Changing an antibody against small ribosomal subunit protein bS6c

The target is small ribosomal subunit protein bS6c from Gracilaria tenuistipitata var. liui: MNLNKYETIYILQPNITESENLILINEYKALIKKYGGNNIVVQHKGRRHLNYNIKSYYDGIYVQINYTASSNLVRILEKAMRLSQHVIRYMTIKNCHMNDIKI

The starting antibody Fv, numbered sequentially along each chain, is: VH: QVQLVQSGAEVKKPGSSVKVSCKASGYIFDDYTISWVRQAPGQGLEYLGIIAPLFGIANYNEKFKGRVTITADKSTSTAYMELSSLRSEDTAVYYCARSYGFFIASPSGFDVWGQGTMVTVSS VL: DVVMTQSPLSLPVTLGQPASISCRSSQSLLSANGKTYLYWFQQRPGQSPRRLIYKVSNRDSGVPDRFSGSGSGTDFTLKISRVEAEDVGVYYCMQSLRLPFTFGQGTKLEIK

All structures and binding outcomes here are computed predictions, not measurements.

The first candidate is heavy F55I/I104R/P107H. Heavy Phe55 rests on target Ala30, Leu31 and Lys34, heavy Ile104 meets target Ile23 and Glu27, and heavy Pro107 grazes target Gln85. Predicted affinity is far lower than for the starting design. The arginine forms a salt bridge with target Glu20, but heavy Ile55 loses target Leu31 and Lys34. Lost packing may outweigh the new polar contacts, though no single change can be blamed.

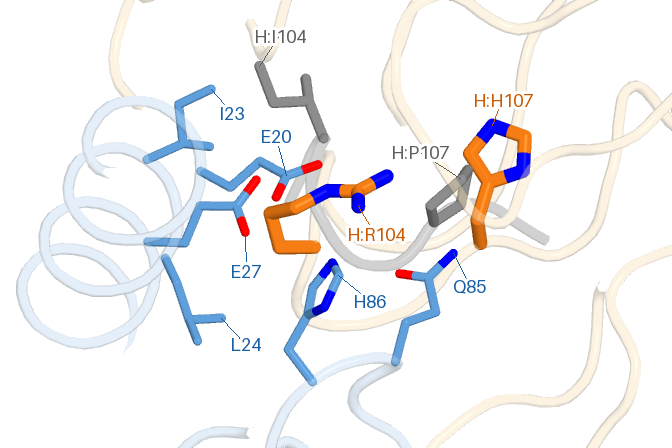
Heavy I104R/P107H near target Glu20, Ile23 and Gln85, with the old binder overlaid on the new pose, old side chains gray, new ones orange and target residues blue. Here and below, any dashes link polar atoms that lie close in one sampled model; the description keeps to bonds found in a majority of the models.

Light R98L replaces an arginine that hydrogen-bonds to the backbone of target Asn15 and forms a salt bridge with target Glu20. It is predicted to bind worse. Leucine still touches Glu20 but can make neither polar interaction, which probably explains the drop.

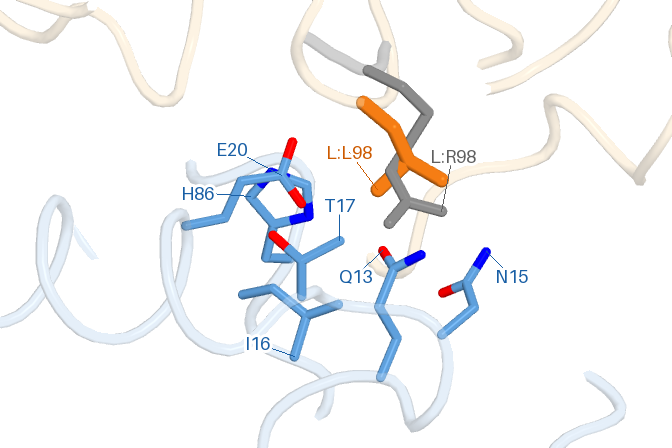
Light R98L near target Asn15 and Glu20.

Light A32S alters an alanine whose backbone bonds to target Lys55 and Gln85, and which lies against target His86 and Ile88. Computed binding is about the same. Serine bonds to the backbone of target Val87 while the Gln85 bond disappears, plausibly an even trade.

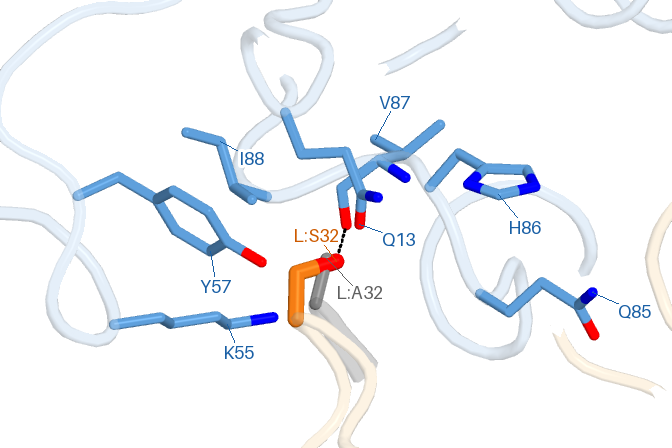
Light A32S near target Lys55, Gln85, Val87 and Ile88.

The next candidate combines heavy F55Y/F103V with light A32S. Heavy Phe55 and Phe103 share target Leu31, Phe103 also covers target Glu27, Tyr28 and Ala80, and light Ala32 holds target Lys55 and Gln85. It comes out behind in the prediction. The tyrosine bonds to Glu27, valine loses Tyr28, and serine exchanges both backbone bonds for one to target Gln13. The cost may come from the tyrosine or from the combination.

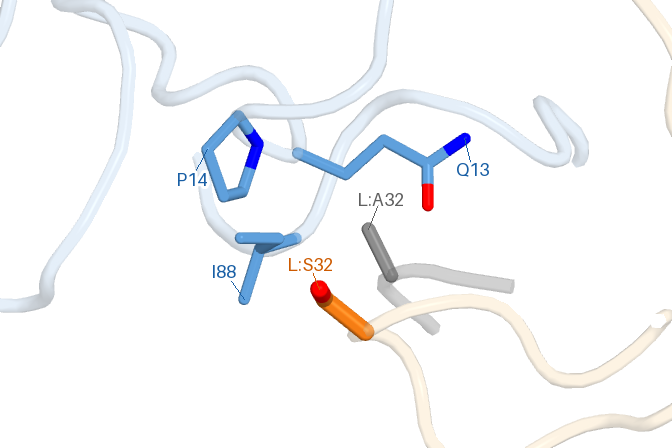
Light A32S near target Gln13 and Ile88, with the old binder overlaid on the new pose.

Heavy F103V alone removes the ring lying across target Glu27, Tyr28, Leu31 and Ala80. Predicted affinity hardly moves. Valine keeps only Glu27, while heavy Tyr100 picks up target Lys79 and Leu83, perhaps compensating. The ring appears dispensable.

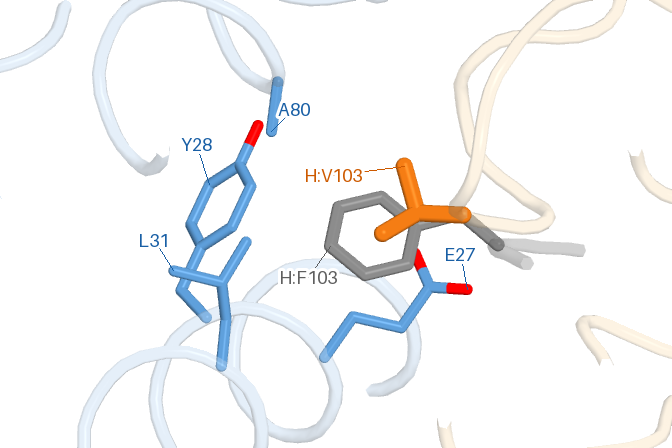
Heavy F103V near target Glu27, Tyr28, Leu31 and Ala80.

Light S96E changes a serine whose backbone hydrogen-bonds to target Gln85. The candidate finishes about level in the prediction. Glutamate only brushes Gln85, but heavy Pro107 and light Ser31 gain contacts with that residue, which may offset the lost bond.

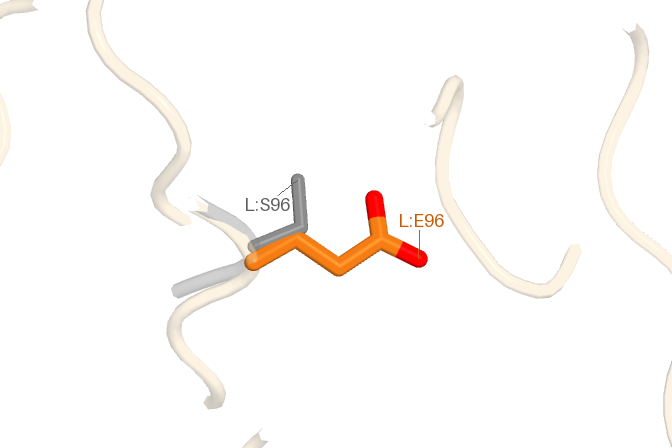
Light S96E, with no target residue close enough to draw.

Light R98Y puts an aromatic ring in place of the arginine that engages target Asn15 and Glu20. Computed binding goes down. Tyrosine turns to target Gln13 and His86 instead. Two different uncharged replacements now suggest that the pairing with Glu20 and the bond to Asn15 matter.

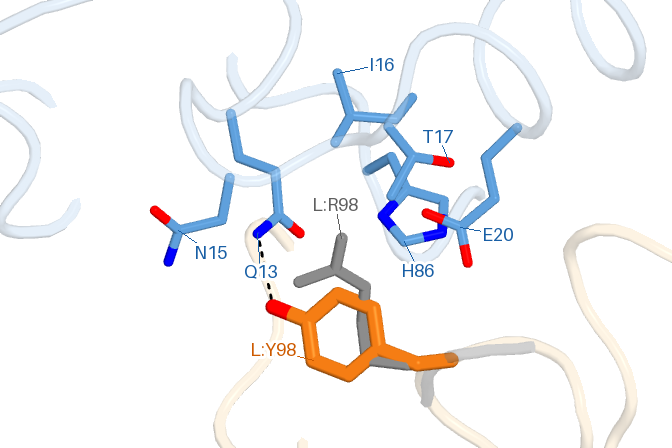
Light R98Y near target Gln13, Asn15, Glu20 and His86.

Light S96L revisits the serine bonded to target Gln85. Predicted binding is essentially unchanged. Leucine keeps the bond, and because it comes from the backbone, side-chain identity probably matters little here.

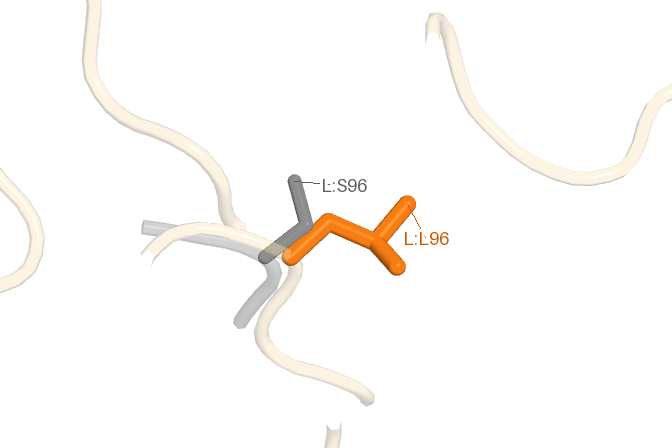
Light S96L, with no target residue within drawing range.

Heavy F103I/A105T comes together with light Y37Q. Heavy Phe103 covers the patch around target Leu31, the backbone of heavy Ala105 bonds to target Glu27, and light Tyr37 leans on target Gln85. The prediction is roughly a tie. Threonine and glutamine form side-chain hydrogen bonds to Glu27 and Gln85, respectively. However, isoleucine touches only Glu27, and light Ser96 and Leu97 lose their bonds to Gln85, so gains and losses may cancel.

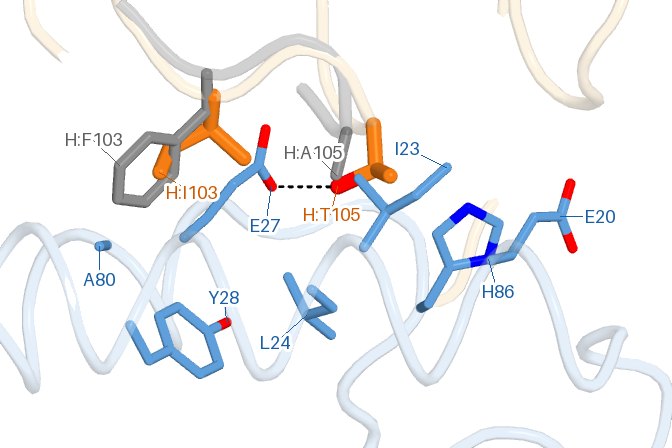
Heavy F103I/A105T near target Ile23, Glu27 and Tyr28.

Another candidate joins heavy F103K to light A32Q/L97K. Heavy Phe103 sits by target Tyr28 and Leu31, while light Ala32 and Leu97 both bond to target Gln85. It is predicted to bind far more weakly. No reliable bound arrangement emerges, so contacts cannot explain the result.

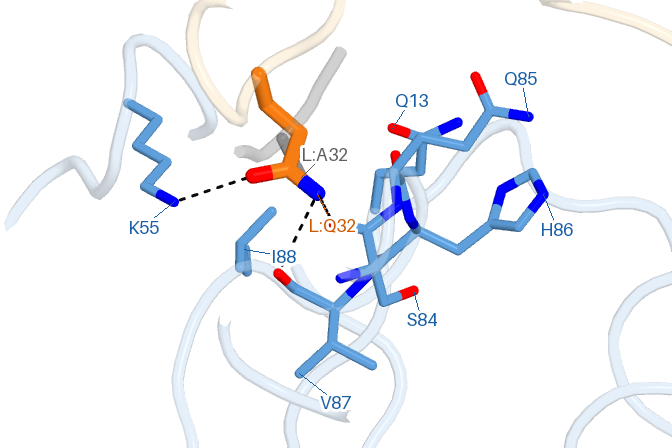
Light A32Q with target Lys55, Gln85, His86 and Ile88.

Light Y37E replaces the tyrosine resting against target Gln85. It is predicted to bind slightly better and succeeds the starting design as the current lead. Glutamate hydrogen-bonds to Gln85, as heavy Ser106 and Pro107 now do, while light Ser96 and Leu97 lose their bonds to it. A carboxylate is a good acceptor for a glutamine amide, which may account for the small gain.

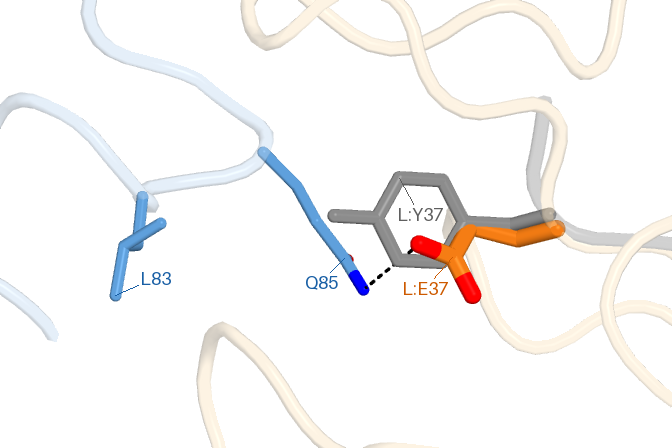
Light Y37E near target Leu83 and Gln85.

Light S31H/A32S/E37Y restores that tyrosine and changes light Ser31 and Ala32, so every residue replaced is a partner of target Gln85. The candidate falls far behind the current lead in the prediction. Its placement is too uncertain to assign contacts. Crowding by histidine is one possibility, but that change is not isolated.

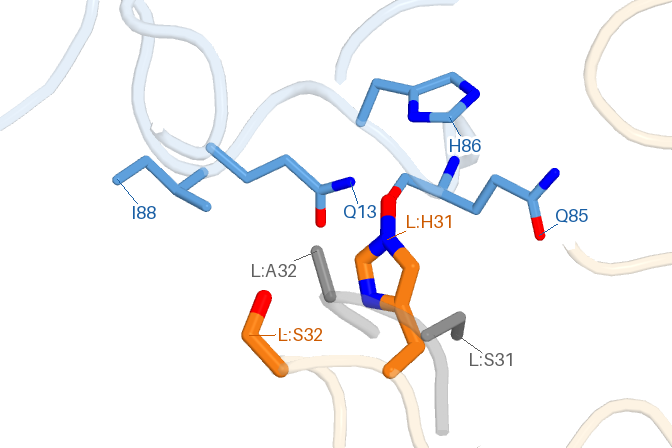
Light S31H/A32S with target Gln85, His86 and Ile88, the old binder overlaid on the new pose.

Heavy F103M, made with light Glu37 in place, again replaces the ring on target Glu27, Tyr28, Leu31 and Ala80. Computed binding goes up slightly, making this the current lead. Methionine keeps Glu27 and Tyr28, and heavy Phe55 shifts from target Lys34 to Glu27. A flexible nonpolar chain may fit more comfortably, though the contacts alone do not explain the gain.

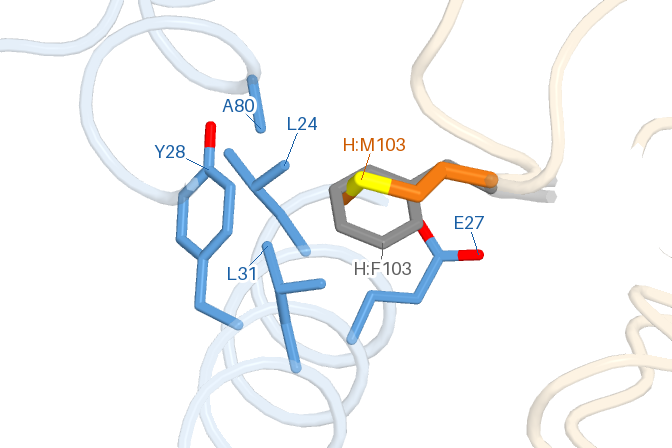
Heavy F103M near target Glu27, Tyr28 and Leu31.

Light L97N swaps a leucine lying against target Gln85 for a polar residue. Predicted affinity stays about the same, and the change is not kept. Asparagine only skims target Gln85 and His86, and light Glu37 loses its hydrogen bond. Extra packing by heavy Met103 and Ile104 may compensate.

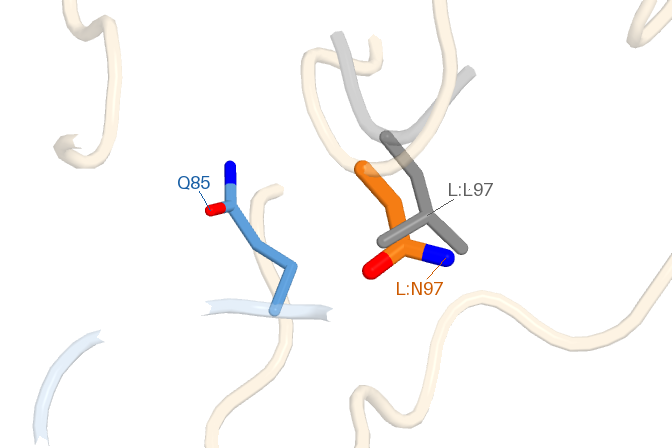
Light L97N near target Gln85.

Heavy A52S alters an alanine that scarcely reaches target Glu27. Computed binding holds steady, and the current lead stays. Serine makes no lasting target contact, which probably explains the indifference.

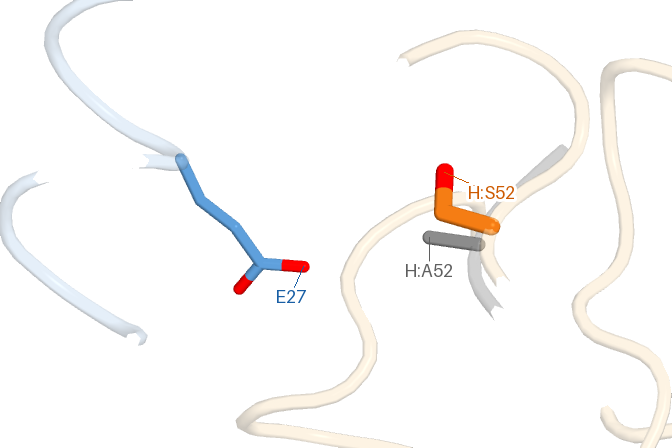
Heavy A52S near target Glu27.

Heavy A52S/F102Y/A105T combines that change with two others. Heavy Phe102 touches target Leu31, while heavy Ala105 touches target Leu24 and bonds through its backbone to target Glu27 and Gln85. The candidate is predicted to bind more tightly and becomes the current lead. Serine has no stable contact, and tyrosine keeps Leu31. Threonine nestles against target Ile23 and Leu24, adding a side-chain bond to Glu27 and a backbone bond to target His86, while heavy Ser106 and Pro107 bond to Gln85. Threonine's methyl and hydroxyl seem suited to this mixed surface, but A105T is never tested alone and its earlier combination was neutral, so the credit stays with the group.

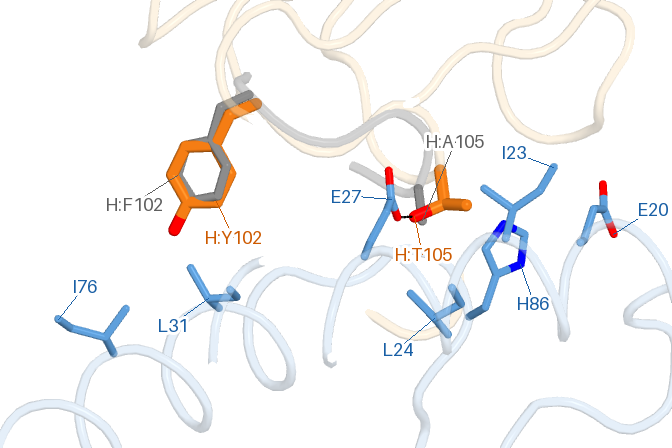
Heavy F102Y/A105T near target Ile23, Leu24, Glu27 and Leu31.

Heavy M103K places a charge where methionine contacts target Glu27, Tyr28 and Leu31. Predicted affinity is slightly lower. Lysine keeps Glu27 and bonds to the backbone of target Ala80, but loses Tyr28 and Leu31. The new bond may not repay the cost of partly burying a charge.

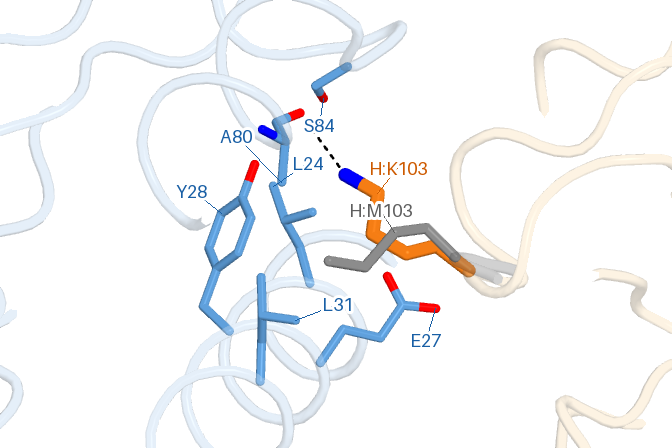
Heavy M103K near target Glu27, Tyr28, Leu31 and Ala80.

The best design overall carries heavy A52S/F102Y/F103M/A105T and light Y37E, and is predicted to bind far better than the start, with a confidently modelled interface: VH: QVQLVQSGAEVKKPGSSVKVSCKASGYIFDDYTISWVRQAPGQGLEYLGIISPLFGIANYNEKFKGRVTITADKSTSTAYMELSSLRSEDTAVYYCARSYGYMITSPSGFDVWGQGTMVTVSS VL: DVVMTQSPLSLPVTLGQPASISCRSSQSLLSANGKTELYWFQQRPGQSPRRLIYKVSNRDSGVPDRFSGSGSGTDFTLKISRVEAEDVGVYYCMQSLRLPFTFGQGTKLEIK

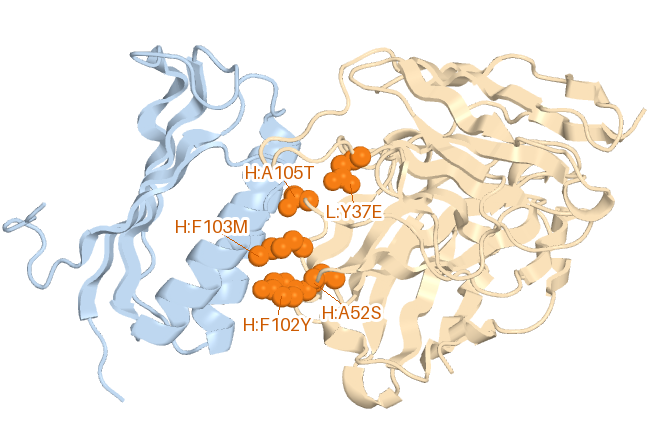
The whole final complex, with the target pale blue, the binder pale orange and the changed side chains as orange spheres.

The predictions favor a binder that holds two regions of this target. On the helical face formed by target Ile23, Leu24, Glu27, Tyr28 and Leu31, they favor nonpolar packing with hydrogen bonds to Glu27. In the best design, this comes from aromatic rings at heavy 55 and 102, methionine at heavy 103, isoleucine at heavy 104 and threonine at heavy 105. At the loop around target Gln85, they favor glutamate at light 37, alongside the backbone bonds of a small light Ala32 and the contacts of heavy Ser106 and Pro107. They also favor keeping light Arg98 opposite target Glu20 and Asn15.

Light 96 and heavy 52 tolerate the replacements tried, and light 97 accepts asparagine. The predictions argue against uncharged replacements of light Arg98 and, mildly, against lysine at heavy 103. Replacing heavy Phe55 or placing bulky side chains at light 31 or 32 also looks risky, although that evidence comes only from combined changes.